User: How can a minibinder cover a site that mixes greasy side chains with acidic and polar ones, which are costly to strip of water? The target is a nuclear transport factor 2 family protein from Rhodobacterales.

Target: MRDRVEEFLVRLSERFTEGDVDGIMDCLAMPTAVYFGADMIMLSTREEVAQLTAAYMGELEANGMTKGPLSLRELTVSEGGKITAVATARMADAEGTAVVLSRTKYFLREEDGCLKVELTEHSQVALEEDLIHAPLANLAI

Starting binder: KISRKERERLRRRFRSRVERILRREYGDSELADEIVESLFDEADEGEFENVSEYYSFVFFKLIVVLYRLRNR

Backbone model:
């Protein structure tokens, strides 16, 4: 299960970084919910997925950041067979310096033998101890 | 928790950045000004343990705002 989930999330992260909206759609249980802190966005269409992907990637690009490889941190199967995964990715500037650690919680289900994301929860984009020197400080520029 | 003084410094620094992004997308408009004011008024009411939490709030809120404006 762990290897399967990690491969799925790595593939999703790559499609997201590449702007492969159709490939992203294949990974989602539509409608799917995305939380940015306390704010929730419900995605029901390809166009909505494309728009949110563009907003997120546009913000990264405006700050000179690229999202690095995904690392699976936690995996839990809850009651009813729901899968919960916590993953991190380093976001780094053009020199490849790791400066921000993003943290995302994914709620997955199986649908006809395929993994699908039904809910995504973004919680943090910066390391607590490196606040002033992070390229998030560069992002503020 | 971030001190009141540090919060004021963060507000000024990140406000300038957010204004720049919104003006690029929507020009010098009353809507852009209202969005900036609302975002940072909400940030002022928040409680943040550190700069990273403050930044995450602003970063995520801006993504949400940009998404919602494109879908109006």
């Amino acid at each position: 299960m762990r290897d399967r989930v990690e491969e799925f999330l790595v593939r999703l992260s790559e499609r997201f970084t590449e702007g492969d909206v159709d490939g992203i759609m294949d990974c989602l249980a539509m409608p799917t919910a995305v939380y940015f802190g306390a704010d929730m966005i419900m995605l029901s269409t390809r166009e909505e997925v494309a728009q949110l992907t563009a907003a997120y990637m546009g913000e990264l690009e405006a700050n000179g950041m690229t999202k690095g490889p995904l690392s699976l941190r936690e995996l839990t199967v809850s009651e009813g067979g729901k899968i919960t995964a916590v993953a991190t990715a380093r976001m780094a500037d053009a020199e490849g310096t790791a400066v921000v650690l993003s943290r995302t919680k994914y709620f997955l289900r199986e649908e006809d033998g395929c993994l699908k994301v039904e809910l995504t929860e973004h919680s943090q984009v910066a390391l607590e101890e490196d606040l002033i020197h992070a390229p998030l400080a560069n992002l503020a520029i | 928790k971030i001190s009141r003084k540090e919060r004021e410094r963060l507000r000024r620094r990140f406000r300038s950045r957010v204004e720049r992004i919104l003006r690029r997308e929507y020009g010098d408009s009353e809507l852009a000004d209202e969005i900036v004011e609302s975002l940072f008024d909400e940030a002022d009411e928040g409680e943040f343990e550190n700069v990273s939490e403050y930044y995450s709030f602003v970063f995520f809120k801006l993504i949400v705002v940009l998404y919602r404006l494109r879908n109006r």

Model: The starting design relies mainly on its third helix, which meets both helices and strands of the target. Every structure here, and every verdict on binding, is computed rather than measured.

User: Tighter or looser binding with arginine in place of the binder's Lys61, tyrosine in place of Leu62 and asparagine in place of Tyr67?

Model: Much looser, by prediction. Originally, Lys61 pairs with target Asp39, Leu62 meets Glu59, and Tyr67 covers Ile41, Leu43, Glu48, Gln51 and Leu52. Losing that ring may matter, but the mutant cannot be placed reliably, and no swap is isolated.

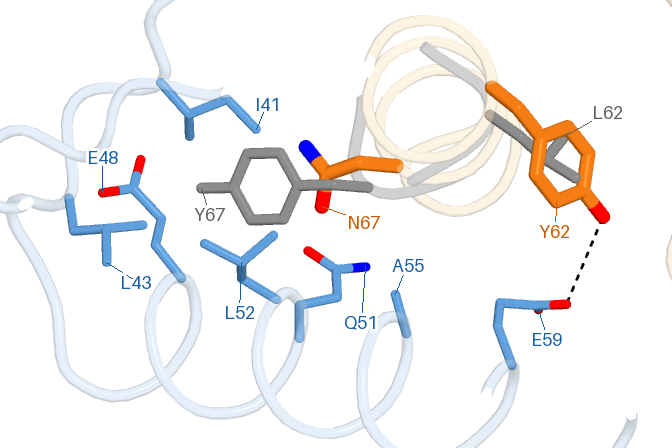
Asparagine replacing Tyr67 and tyrosine replacing Leu62 near target Ile41, Leu52 and Glu59, with old side chains gray, new ones orange and target residues blue. The close-ups each come from a single predicted structure, whose polar contacts are dashed; the text follows the consensus of the predictions, so the two can differ.

User: Would arginine in place of Leu66 hurt binding?

Model: No, it is predicted to help. On the third helix, leucine only grazes target Ala55 and Glu59. Arginine lies along Ala55, Gly58 and Glu59 and forms a salt bridge with Glu59, so its reach and charge probably both contribute. This becomes the best design so far.

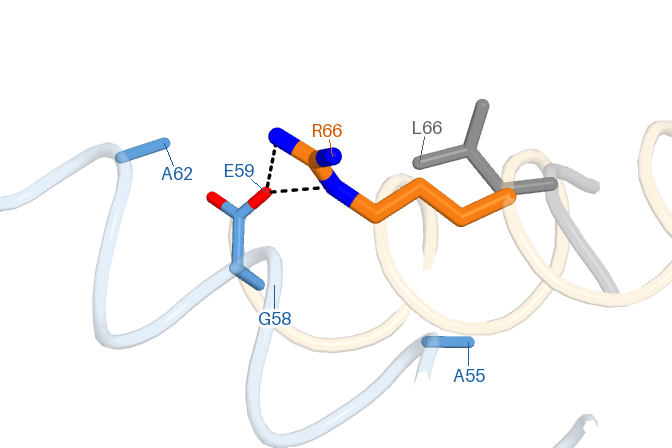
Arginine replacing Leu66 near target Ala55, Gly58 and Glu59.

User: Tell me whether phenylalanine in place of both Tyr55 and Ser56, with valine in place of Ile63, affects binding.

Model: It seems to: predicted binding improves, and the binder shifts. Position 55 leaves target Val125 and Leu127 for Met65, Met91, Val100 and Leu139. Position 56 trades a hydrogen bond to Val125's backbone for contact with Met91, Val100, Leu101 and Ser102. Val63 keeps isoleucine's neighbours. Burying rings in a greasy patch is a plausible reason, though the swaps share the credit. All three carry forward.

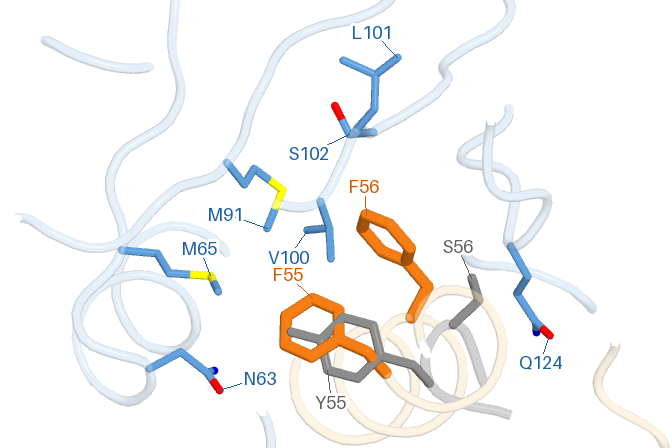
Phenylalanines replacing Tyr55 and Ser56 near target Met65, Met91 and Val100.

User: Summarise the consequence of lysine in place of Arg13, aspartate in place of Glu37 and methionine in place of Arg70.

Model: Essentially unaltered binding is predicted, so none is kept. Position 13 eases off target Ala140, and 37 has no lasting contact either way. Met70 loses a hydrogen bond to target Gln51 but adds contact with Ala54 and Ala55, perhaps an even trade.

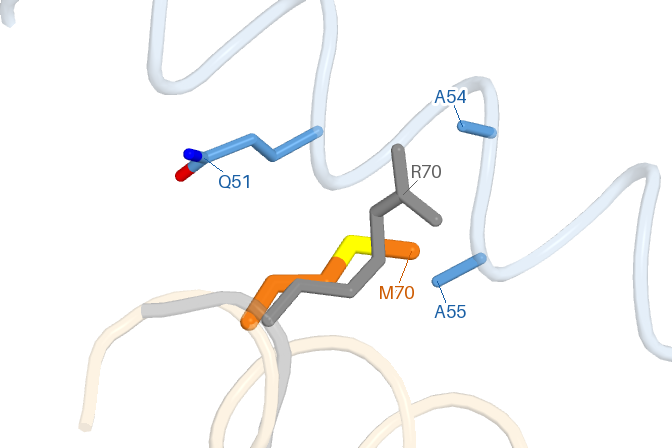
Methionine replacing Arg70 near target Gln51, Ala54 and Ala55.

User: Is a mutant with lysine in place of Arg7 and arginine in place of Phe57 worth synthesizing for tighter binding?

Model: No, it is expected to bind worse. Position 7 stays clear of the target. Phe57 rests against target Gln124, which arginine only skims, and binder Arg17 loses its hold on Ala62 and Asn63.

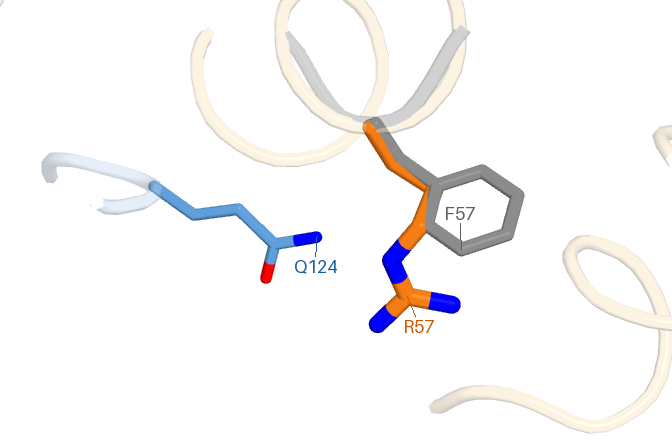
Arginine replacing Phe57 near target Gln124.

User: How is the favourability of binding affected by isoleucine in place of Phe59 and valine in place of Arg68?

Model: It drops sharply in the prediction. Phe59 spans target Tyr56, Glu59, Leu60 and Met91, whereas isoleucine reaches only Glu59. Arg68 has just a glancing contact with Met40 to lose, so the missing ring is the likelier cause.

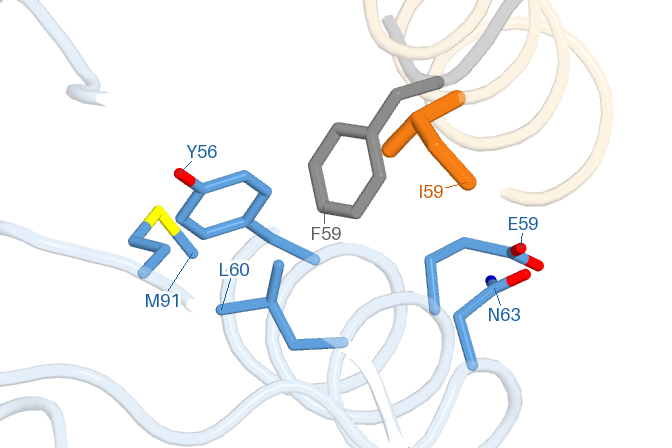
Isoleucine replacing Phe59 near target Tyr56, Glu59, Leu60 and Met91.

User: Tighter or looser with phenylalanine in place of Arg17, aspartate in place of Ser52 and leucine in place of Phe60?

Model: Far looser, as modelled. Beforehand, Arg17 hydrogen-bonds to target Asn63 and Ala62's backbone, Ser52 makes only faint contacts, and Phe60 sits against Phe36, His122, Ser123 and Gln124. The mutant has no dependable binding geometry, so the cause stays open.

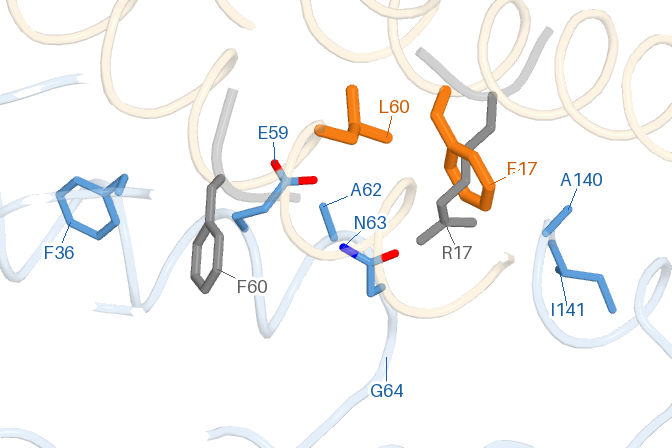
Phenylalanine replacing Arg17 and leucine replacing Phe60, laid onto the earlier design's pose, near target Phe36, Ala62 and Asn63.

User: Would arginine in place of Phe57 hurt on its own?

Model: Yes, it's predicted to hurt badly. Contact with target Gln124 disappears, and binder Phe55 loses target Met91. The ring may help seat its neighbours on the third helix.

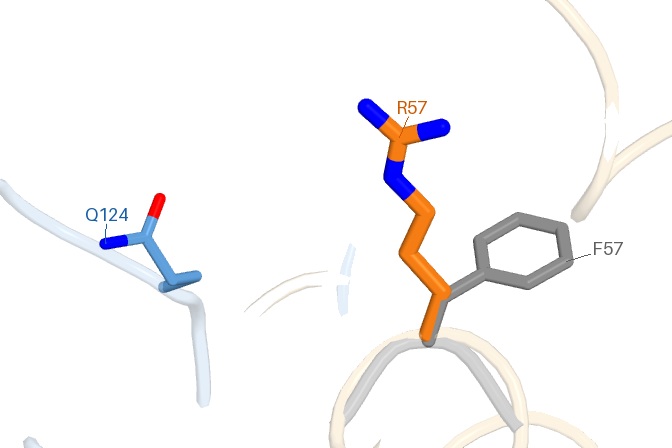
Arginine alone replacing Phe57 near target Gln124.

User: Tell me whether serine in place of Ile21 and glutamate in place of Ser52 affect binding.

Model: They seem to: computed binding improves. Ser21, on the first helix, touches target Ala62 less than isoleucine does, while Glu52 settles against Ala126, which serine merely brushes. Longer reach may help, but these small changes explain little. Both swaps join the best design so far.

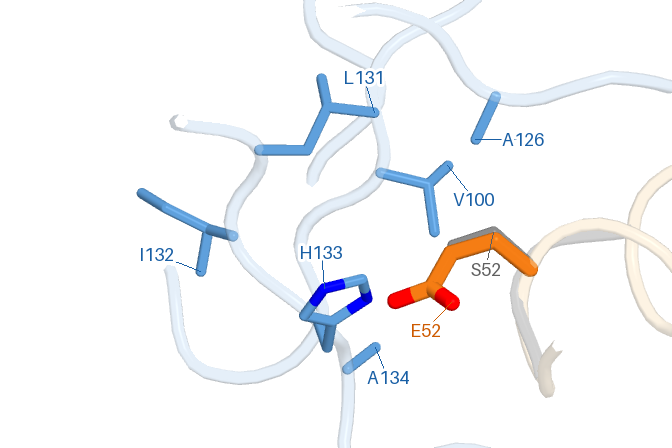
Glutamate replacing Ser52 near target Val100, Ala126 and Leu131.

User: Summarise the consequence of leucine in place of Phe55.

Model: Greatly reduced binding is predicted. The ring nestles among target Asn63, Met65, Met91, Val100 and Leu139, while leucine only grazes Ala140. Being hydrophobic is apparently not enough without the ring's size and shape.

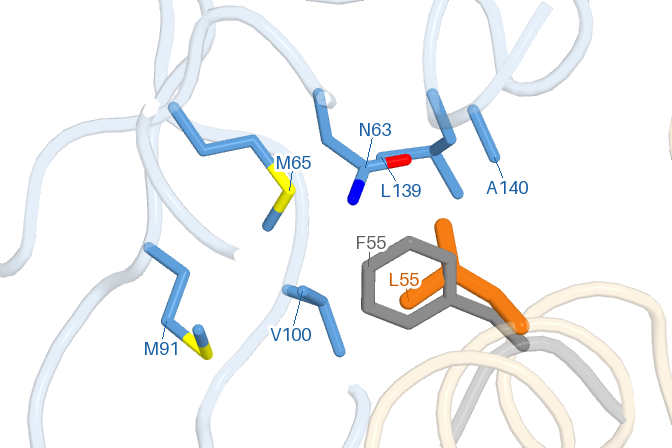
Leucine replacing Phe55 near target Met65, Met91, Val100 and Leu139.

User: Is valine in place of Ala32, with arginine in place of Phe57, worth making for tighter binding?

Model: No, the prediction is weaker binding. Position 32 stays off the target. Arg57 does reach target Gln124 here, but binder Phe60 loses it, and binder Glu42 nears the like-charged target Asp39. Again, arginine seems to unsettle other contacts.

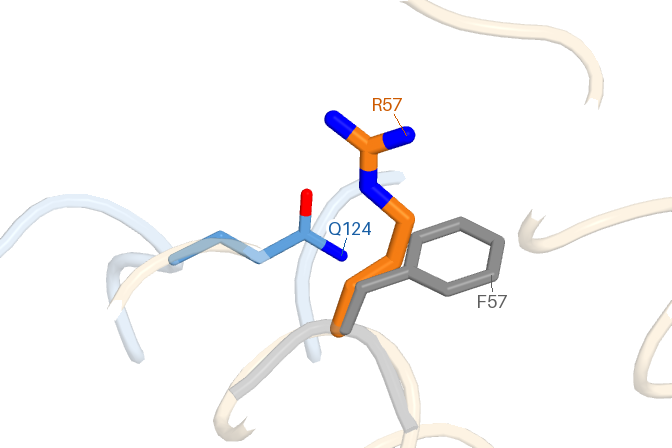
Arginine replacing Phe57 beside target Gln124.

User: How does isoleucine in place of Glu52 affect the favourability of binding?

Model: It is predicted to stay about level. Isoleucine keeps target Ala126 and adds Val100 and Leu131, but binder Phe55 loses Val100, possibly cancelling the gain. Glutamate stays.

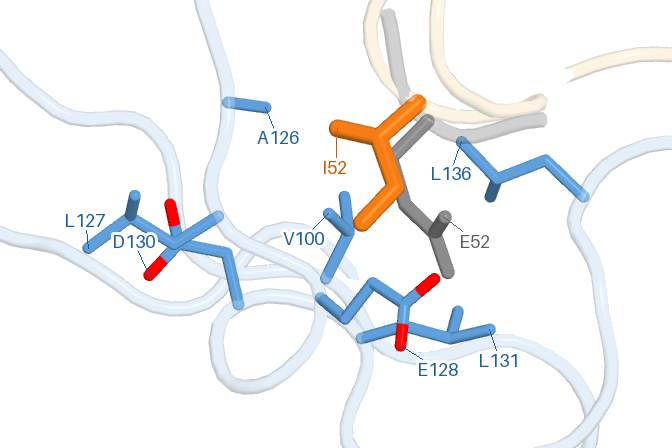
Isoleucine replacing Glu52 near target Val100, Ala126 and Leu131.

User: Tighter or looser with tryptophan in place of Phe14?

Model: Looser, by prediction. From the first helix, Phe14 touches target Leu136 and Leu139, while tryptophan keeps only Leu136. The bulkier ring probably fits less well.

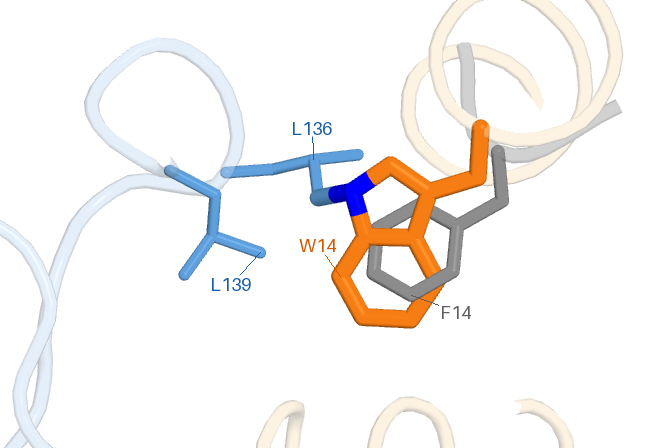
Tryptophan replacing Phe14 near target Leu136 and Leu139.

User: Would threonine in place of Leu62 hurt?

Model: No real effect is expected. Both side chains lean on target Glu59, suggesting that this contact tolerates a smaller, more polar residue. Leucine stays.

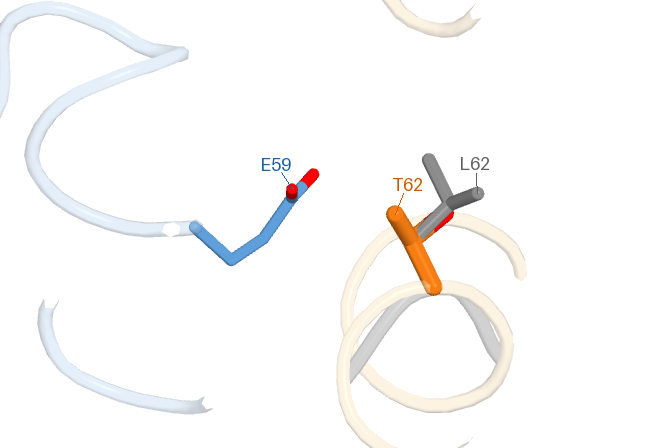
Threonine replacing Leu62 near target Glu59.

User: Tell me whether proline in place of Val51 and methionine in place of Arg70 affect binding.

Model: They don't appear to in the prediction, and neither is kept. Pro51 retains contact with target Leu136 and sits at the start of the third helix, where proline is often tolerated. Met70 again exchanges the hydrogen bond to target Gln51 for contact with Ala54.

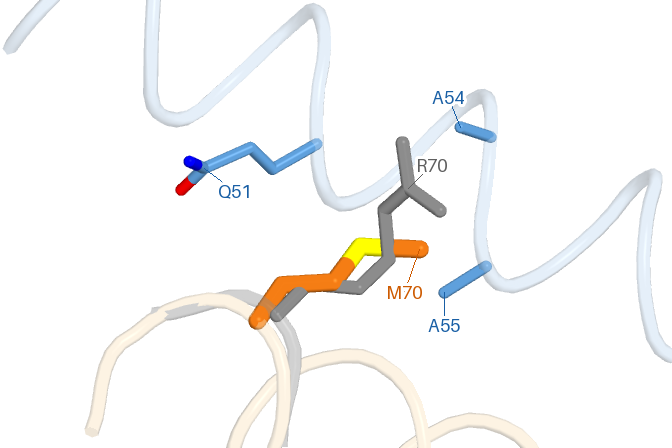
Methionine replacing Arg70 beside target Gln51, Ala54 and Ala55.

User: Summarise the consequence of isoleucine in place of Arg20.

Model: Predicted binding is about the same. Neither residue makes lasting contact with the target from this first-helix position, and arginine stays.

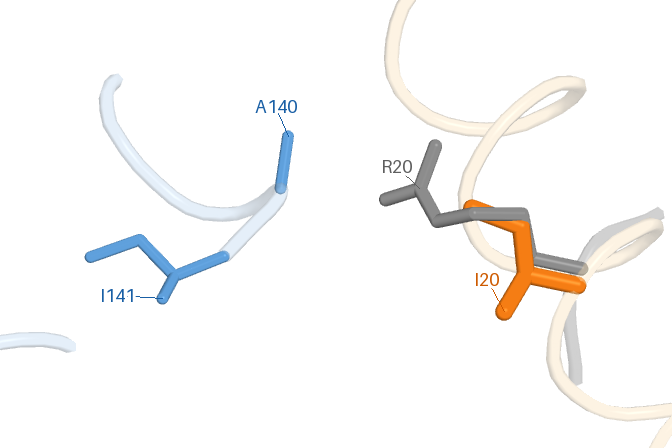
Isoleucine replacing Arg20, with target Ala140 and Ile141.

User: Which design is best overall?

Model: The one carrying Ser21, Glu52, Phe55, Phe56, Val63 and Arg66, which is predicted to bind far better than the start.

Final binder: KISRKERERLRRRFRSRVERSLRREYGDSELADEIVESLFDEADEGEFENVEEYFFFVFFKLVVVRYRLRNR

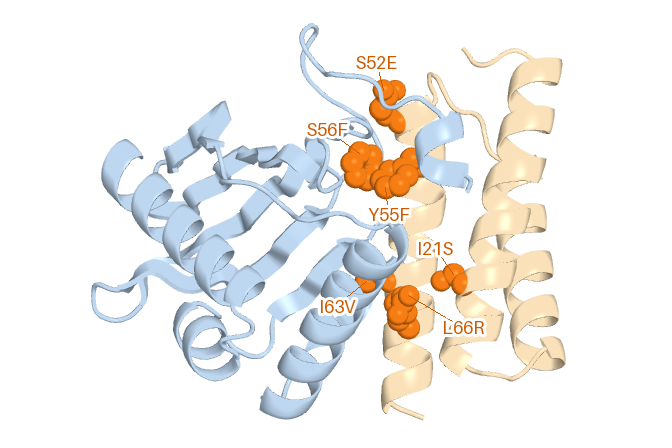
The final complex, with the target pale blue, the binder pale orange and side chains that differ from the start as orange spheres.

User: What does this target want from a binder?

Model: The predictions favour a third helix rich in aromatic rings. Binder Phe55 and Phe56 cover the patch around target Met91 and Val100, Phe57 meets Gln124, Phe59 meets Tyr56 and Leu60, and Phe60 meets Phe36. The evidence is most direct at 55 and 57, where swaps occur alone.

Further along, the predictions favour arginine at 66, facing target Glu59. The best design also pairs Lys61 with target Asp39, sets Val63 and Val64 against Phe36, and lays Tyr67 over Ile41 and Leu52, though their separate contributions are untested. From the first helix, Phe14 covers target Leu136 and Leu139.

Binder positions 20, 51, 52, 62 and 70 tolerate some change. The predictions argue against leucine at 55, arginine at 57 and tryptophan at 14 and, less directly, against removing the rings at 59, 60 and 67.